# Substitutions in a minibinder against an Adineta PABC domain-containing protein

Target, a PABC domain-containing protein from Adineta: MSSLASELASISSPEQQKEFLGNKLFPLVLERVKHPDITSKVTGELLELDNDELCRLIDSQDALSAKIDEVKAEIEACEPLSFPK

Starting minibinder: SEEEEAEKILEELKELKKKSPGMFALFYIFYKKIKKIAEKGEEGEEEEMKKEIKELSDIVFRIEPKEEFEELFEILKKRPKLFIEVMELIFKKR

The predicted pose of the binder on its target:
Amino acid sequence: MSSLASELASISSPEQQKEFLGNKLFPLVLERVKHPDITSKVTGELLELDNDELCRLIDSQDALSAKIDEVKAEIEACEPLSFPK
Amino acid sequence: SEEEEAEKILEELKELKKKSPGMFALFYIFYKKIKKIAEKGEEGEEEEMKKEIKELSDIVFRIEPKEEFEELFEILKKRPKLFIEVMELIFKKR
Repeated sequence: MSSLASELASISSPEQQKEFLGNKLFPLVLERVKHPDITSKVTGELLELDNDELCRLIDSQDALSAKIDEVKAEIEACEPLSFPK
Repeated sequence: SEEEEAEKILEELKELKKKSPGMFALFYIFYKKIKKIAEKGEEGEEEEMKKEIKELSDIVFRIEPKEEFEELFEILKKRPKLFIEVMELIFKKR
């Protein structure tokens, strides 16, 4: 009810757990980066982390903010490596 | 027609981005994987891309087995580079 870990434990499918975490992360990431497209990219990168790590990040504003900034910087550095075609 | 397929996929993924940002984020993960495969340009890249699309399909159907996803993945499995094109169109809007 109040615990993210409790809600996650009620979901039996690992794939549905990732979707659930993505839906929780998206608004938190959006609040920090303000751009929906960047938010989608950062959220996707975050979902590659283990569910335990994601729950920890969601529970800590400072930890999540630091990780968002780190991931955003990684995306910006790697975007020139995107297929420019 | 190929143009009709591309428009269908584009509209479906735009709608997914709005309605289920968590699921769309999973599509982004696989877009990155598939784009990296295409950037390497190695022999067998198309087979490798198709494998990634199949894996995404399996994940999506375990989350939400809808007929519209069946049609979407039928197209993407045949045209993996279309997935790259559509995702880039979605992100290139200003």

All structures and changes in binding described here are computational predictions, not experimental observations.

1. What does A25E, in the binder's second helix, do to the starting design? The variant is less likely to bind, by the model. Ala25 rests against the target's Thr43, whereas with glutamate no reliable binding pose emerges. A spot that fits a methyl group probably has little room for a longer side chain and little water to solvate its charge. The starting design remains the incumbent.

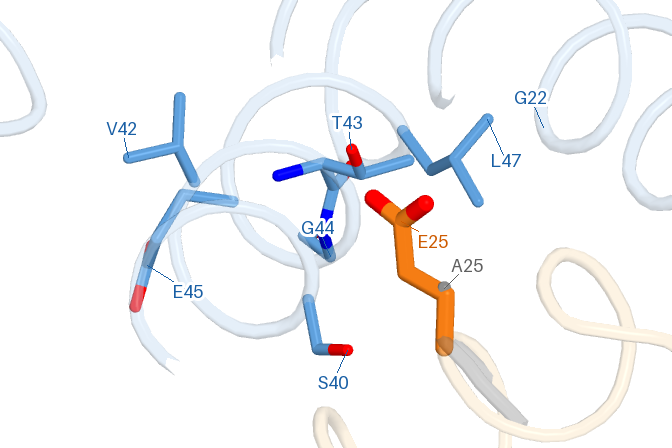
A25E laid onto the earlier design's pose, with the old side chain gray, the new one orange and target residues blue, including Gly22, Ser40, Thr43 and Gly44. Throughout, dashed lines are the polar contacts of just the one model drawn; the text goes by what most predictions agree on, which may be fewer bonds.

2. How does K17F, in the first helix, compare with the incumbent? It gives a poorer predicted binder and is dropped. Lys17 forms a salt bridge with the target's Asp37, and the phenylalanine variant cannot be placed on the target with confidence. An aromatic ring has no positive charge to offer the carboxylate, which is a likely reason for the loss.

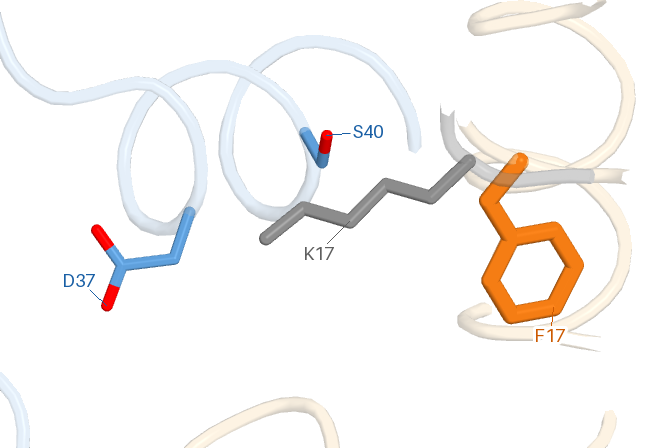
K17F with target residues Asp37 and Ser40.

3. What happens when S20T, P21I, I63T and K93H are made together? The modelled interface deteriorates sharply, and all are discarded. In the incumbent, Ser20 hydrogen-bonds to the target's Glu19, and Pro21, at the start of the second helix, lies against the target's Phe26. Ile63, in the third helix, covers the target's Glu15, Gln16 and Glu19, while Lys93 has no lasting contact. The variant has no dependable pose. Crowding at 20, loss of the rigid proline ring or a smaller, more polar side chain at 63 could each be responsible.

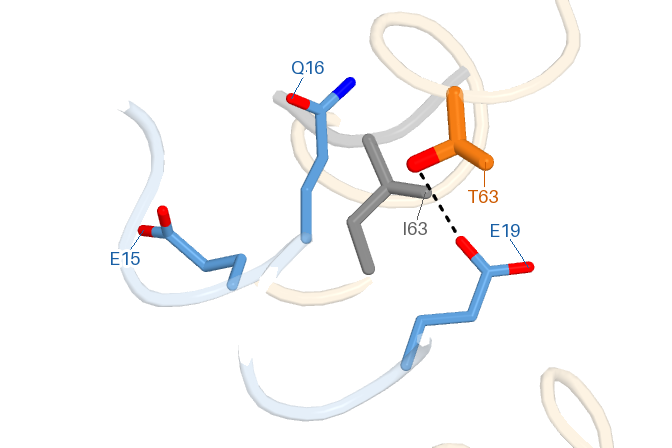
I63T with target residues Glu15, Gln16 and Glu19.

4. How does the binder fare with K17L in its first helix? By the model it is far less likely to bind, so Lys17 stays. The salt bridge to the target's Asp37 is again impossible, and no trustworthy pose is found. Leucine can mimic the hydrocarbon stem of lysine but not its charged tip, which suggests that the tip is what matters. The contacts do not explain why leucine does worse than phenylalanine.

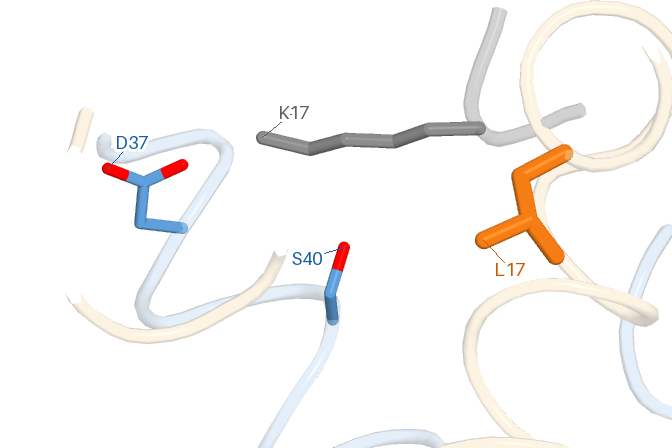
K17L with target residues Asp37 and Ser40.

5. What is the effect of Y28E, in the second helix? The result is a much poorer predicted binder, and the incumbent stands. Tyr28 lies against the target's Lys41, while the glutamate variant finds no convincing position. Glutamate might in principle pair with that lysine, but it gives up the broad ring and brings negative charge near the target's Glu45. Either cost could outweigh the attraction.

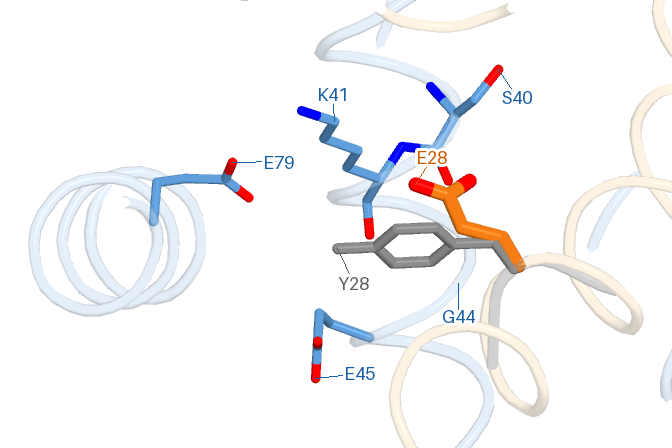
Y28E laid onto the earlier design's pose, with target residues Ser40, Lys41, Gly44, Glu45 and Glu79.

6. What about Y28F at the same position? The modelled interface deteriorates, though less than with glutamate, and Tyr28 is retained. Phenylalanine keeps the ring that meets the target's Lys41, yet its pose is uncertain too. Together, these variants suggest that both ring and hydroxyl contribute. No hydrogen bond from that hydroxyl to the target is seen, so its role remains unclear.

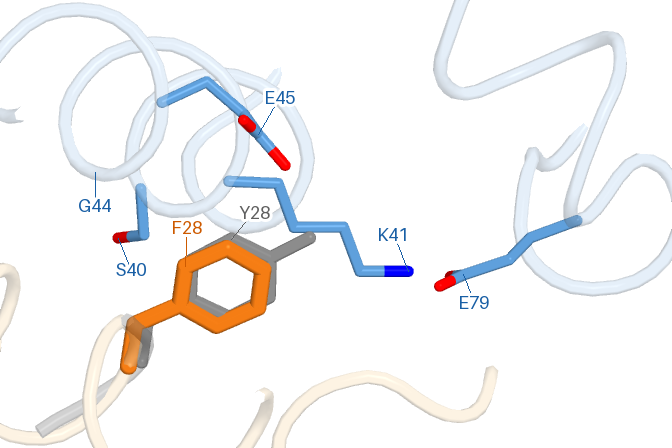
Y28F with target residues Ser40, Lys41, Gly44, Glu45 and Glu79.

7. Where does F24W, also in the second helix, leave the design? Binding becomes less likely in the model, and the substitution is set aside. Phe24 sits against the target's Ser40, but with tryptophan the complex is no longer predicted with confidence. The larger indole may not fit where the binder's helix comes close to this small target residue.

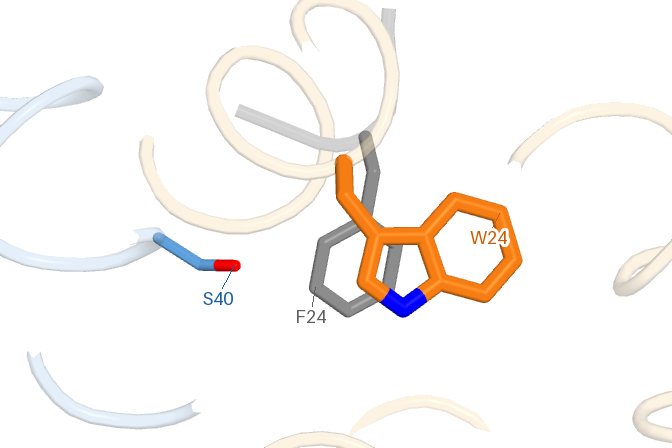
F24W with target residue Ser40.

8. What follows from K92D, at the end of the fifth helix? The modelled interface improves, and this variant becomes the incumbent. Neither Lys92 nor Asp92 touches the target consistently. The gains appear elsewhere: Ser20 adds a hydrogen bond to the target's Asn23, and Leu26 now meets the target's Leu47. Reversing the charge may subtly change how the binder sits, but the contacts reveal no direct cause.

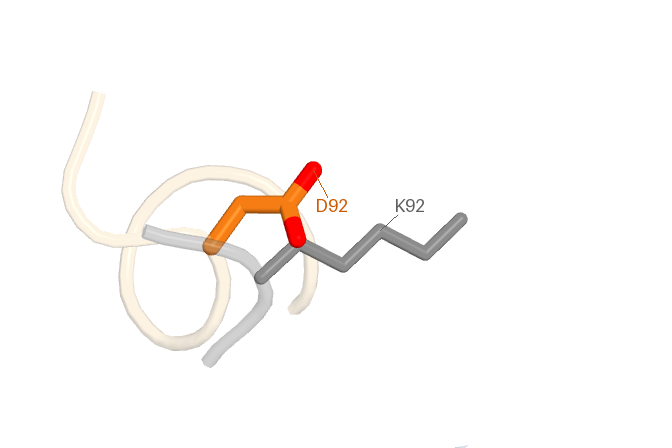
K92D, with no target residue close enough to be drawn.

9. With Asp92 in place, what does L26I do in the second helix? It yields a better predicted binder and is carried forward. Leu26 presses against the target's Leu47, whereas Ile26 only grazes the target's Lys18, Glu19 and Leu47. Lighter contact does not account for the gain. Isoleucine is similarly hydrophobic but branches nearer the backbone, and that shape may suit the local packing.

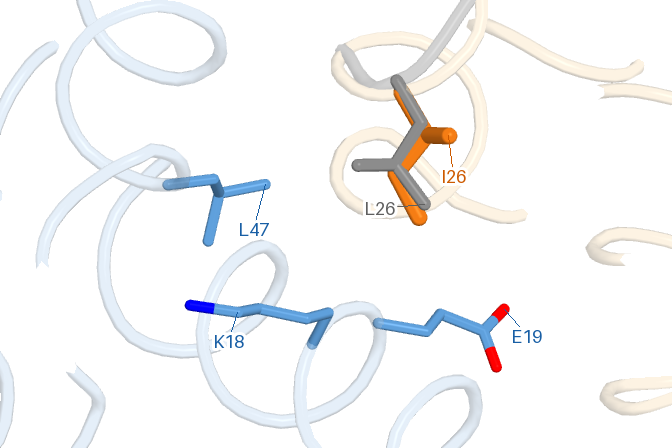
L26I with target residues Lys18, Glu19 and Leu47.

10. How does E64R, in the loop after the third helix, change the prediction? The variant is more likely to bind, by the model, and takes over as incumbent. Glu64 has no steady partner in the preceding incumbent, and in the starting design it lies close to the like-charged Glu19 of the target. Arg64 forms a salt bridge with that glutamate, the probable source of the gain. Ile26 also settles against the target's Lys18, while Ile63 loses a backbone hydrogen bond to the target's Gln16.

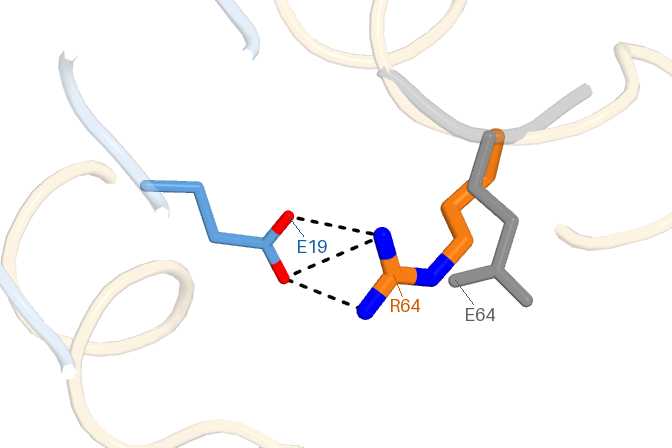
E64R with target residue Glu19.

11. What does K32P do in the second helix? The variant is a far poorer predicted binder and is rejected. Lys32 lies along the target's Glu45 and forms salt bridges with both it and the target's Glu48. With proline, no credible pose remains. Proline removes the charge and also lacks the backbone NH that a helix uses for hydrogen bonding, so lost ion pairs and a distorted helix are both plausible causes.

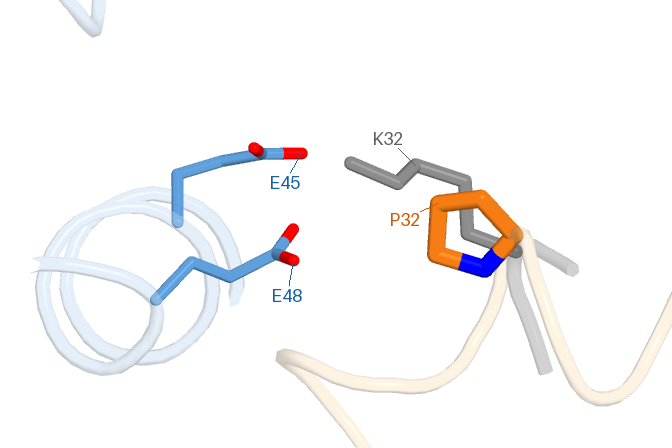
K32P laid onto the earlier design's pose, with target residues Glu45 and Glu48.

12. How do S20A, I34A, L82I and E85R perform as a set? The modelled interface deteriorates greatly, and the incumbent is unchanged. In the loop before the second helix, Ser20 hydrogen-bonds to the target's Glu19 and Asn23, which Ala20 merely brushes. Ile26 also loses its packing against the target's Lys18. Position 34 in the second helix and positions 82 and 85 in the fifth have no steady target contact before or after. The missing hydroxyl is the most visible suspect, but the other substitutions could disturb the binder's own fold.

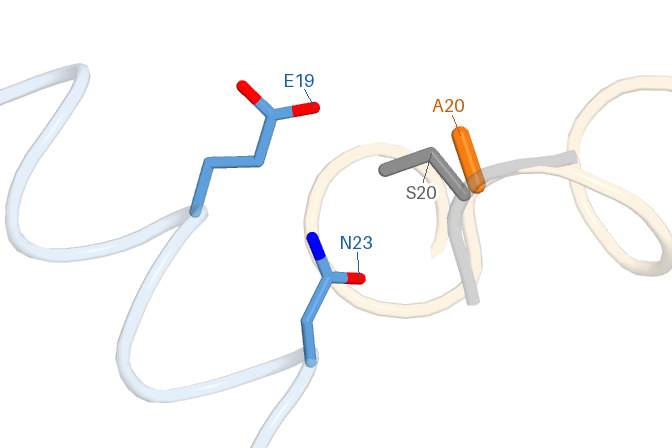
S20A with target residues Glu19 and Asn23.

13. What comes of combining M23L, in the second helix, with K81Y, E88S and F91L, in the fifth? The model rates the combination more likely to bind, and it becomes the incumbent. Leu23 lies against the target's Glu19 as Met23 did, and positions 81 and 88 still have no regular contact with the target. Phe91 touches the target's Asp37 and Lys41, while Leu91 keeps only Asp37. Meanwhile Asp92 gains a salt bridge with the target's Lys41, although it also approaches the like-charged Glu79 of the target. The smaller residue at 91 may free the lysine for this pairing, but no single substitution can be credited.

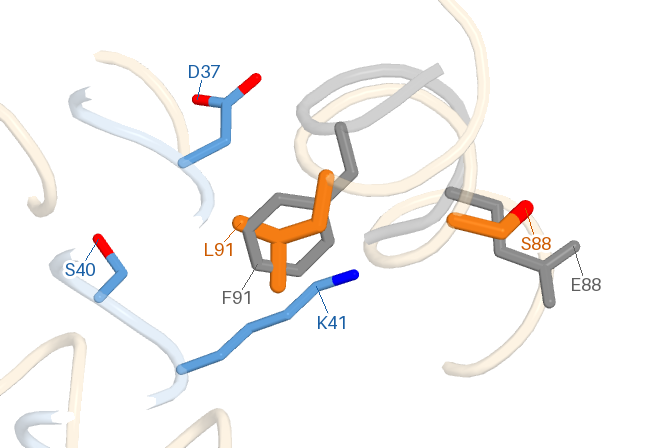
F91L and E88S with target residues Asp37, Ser40 and Lys41.

14. On this background, what is the result of K17Y in the first helix? The predicted binder is poorer, and the lysine is kept. Tyr17 packs against the target's Phe26 and Pro36, and hydrogen-bonds to the target's Ser40 and to the backbone of Pro36. However, the salt bridge to the target's Asp37 disappears, as does Leu91's contact with that residue. Phenylalanine, leucine and tyrosine all fall short of lysine, which suggests that charge pairing is worth more here than added contact.

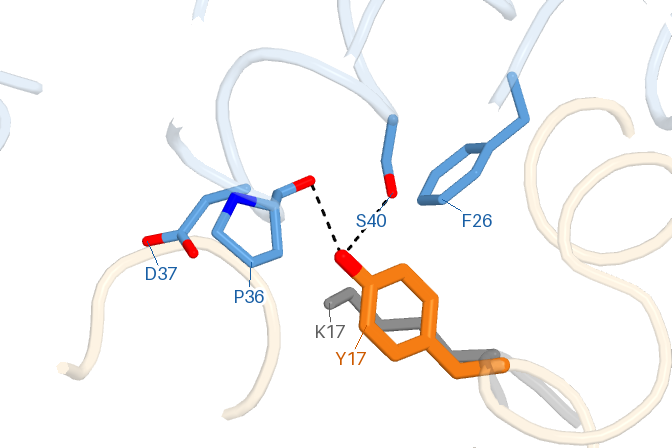
K17Y with target residues Phe26, Pro36, Asp37 and Ser40.

15. How does the design respond to S20A, I29M, I63V and I90V together? It becomes much less likely to bind, by the model, and none is adopted. In the incumbent, Ser20 bonds to the target's Glu19 and Asn23, and Ile29 lies over the target's Gly44 and Glu48. Ile63 covers the target's Glu15, Gln16 and Glu19, while Ile90 only skims the target's Asp37. The variant has no reliable pose. Alanine removes a hydroxyl, methionine adds flexibility and the valines shorten hydrophobic side chains. Every variant that replaces Ser20 does far worse in the model, but each carries other substitutions, so its importance remains an inference.

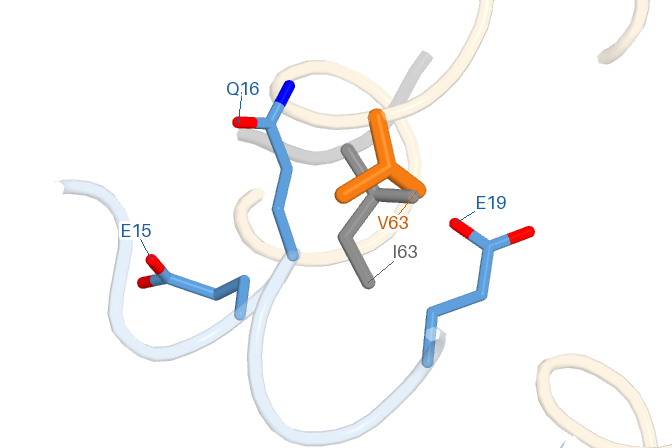
I63V with target residues Glu15, Gln16 and Glu19.

16. What difference does L91I make in the fifth helix? The modelled interface is about as good as before, so the incumbent stays. Leu91 touches the target's Asp37, and Ile91 touches the target's Lys41 as well, with no evident benefit. This position appears to accept either shape of medium-sized aliphatic side chain.

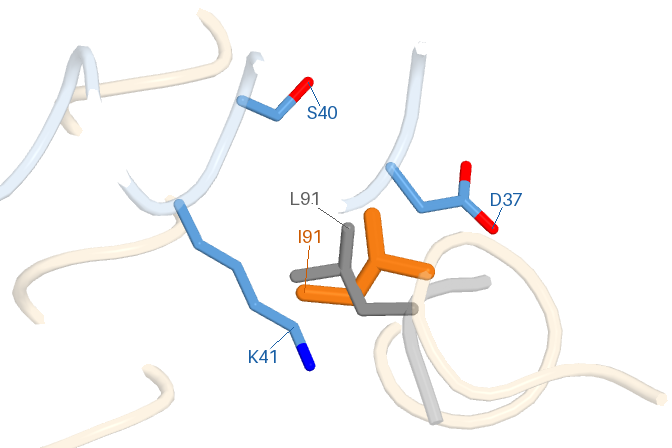
L91I with target residues Asp37, Ser40 and Lys41.

The best design overall is variant 13, a far better predicted binder than the starting design, with a confidently modelled interface. It carries M23L, L26I, E64R, K81Y, E88S, F91L and K92D.

Final minibinder: SEEEEAEKILEELKELKKKSPGLFAIFYIFYKKIKKIAEKGEEGEEEEMKKEIKELSDIVFRIRPKEEFEELFEILKKRPYLFIEVMSLILDKR

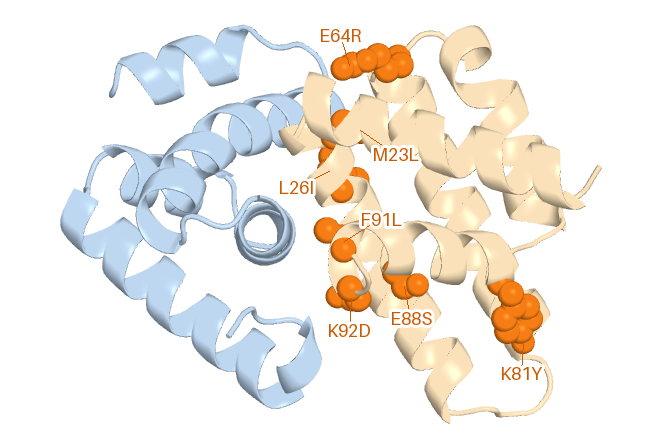
The whole final complex, with the target pale blue, the binder pale orange and the side chains that differ from the start as orange spheres.

The predictions favor a binder whose second helix fits closely against the target. That helix places Pro21 on the target's Phe26, Phe24 on its Ser40, a small Ala25 on its Thr43, Tyr28 on its Lys41 and Glu45, and Ile29 on its Gly44 and Glu48. Aliphatic side chains at binder positions 23, 26, 59, 63 and 91 extend the packing. The binder's Ser20 and the backbone of its Gly22 supply hydrogen bonds around the target's Glu19 and Asn23.

Around this packing, the model favors complementary charges. The binder's Lys17, Lys32, Arg62 and Arg64 pair with the target's Asp37, Glu45, Glu15 and Glu19, respectively, and the binder's Asp92 pairs with the target's Lys41. The predictions argue against uncharged replacements at binder position 17, glutamate at 25 or 28, loss of the hydroxyl at 28, tryptophan at 24 and proline at 32. More tentatively, they favor leaving Ser20 and Ile63 as they are.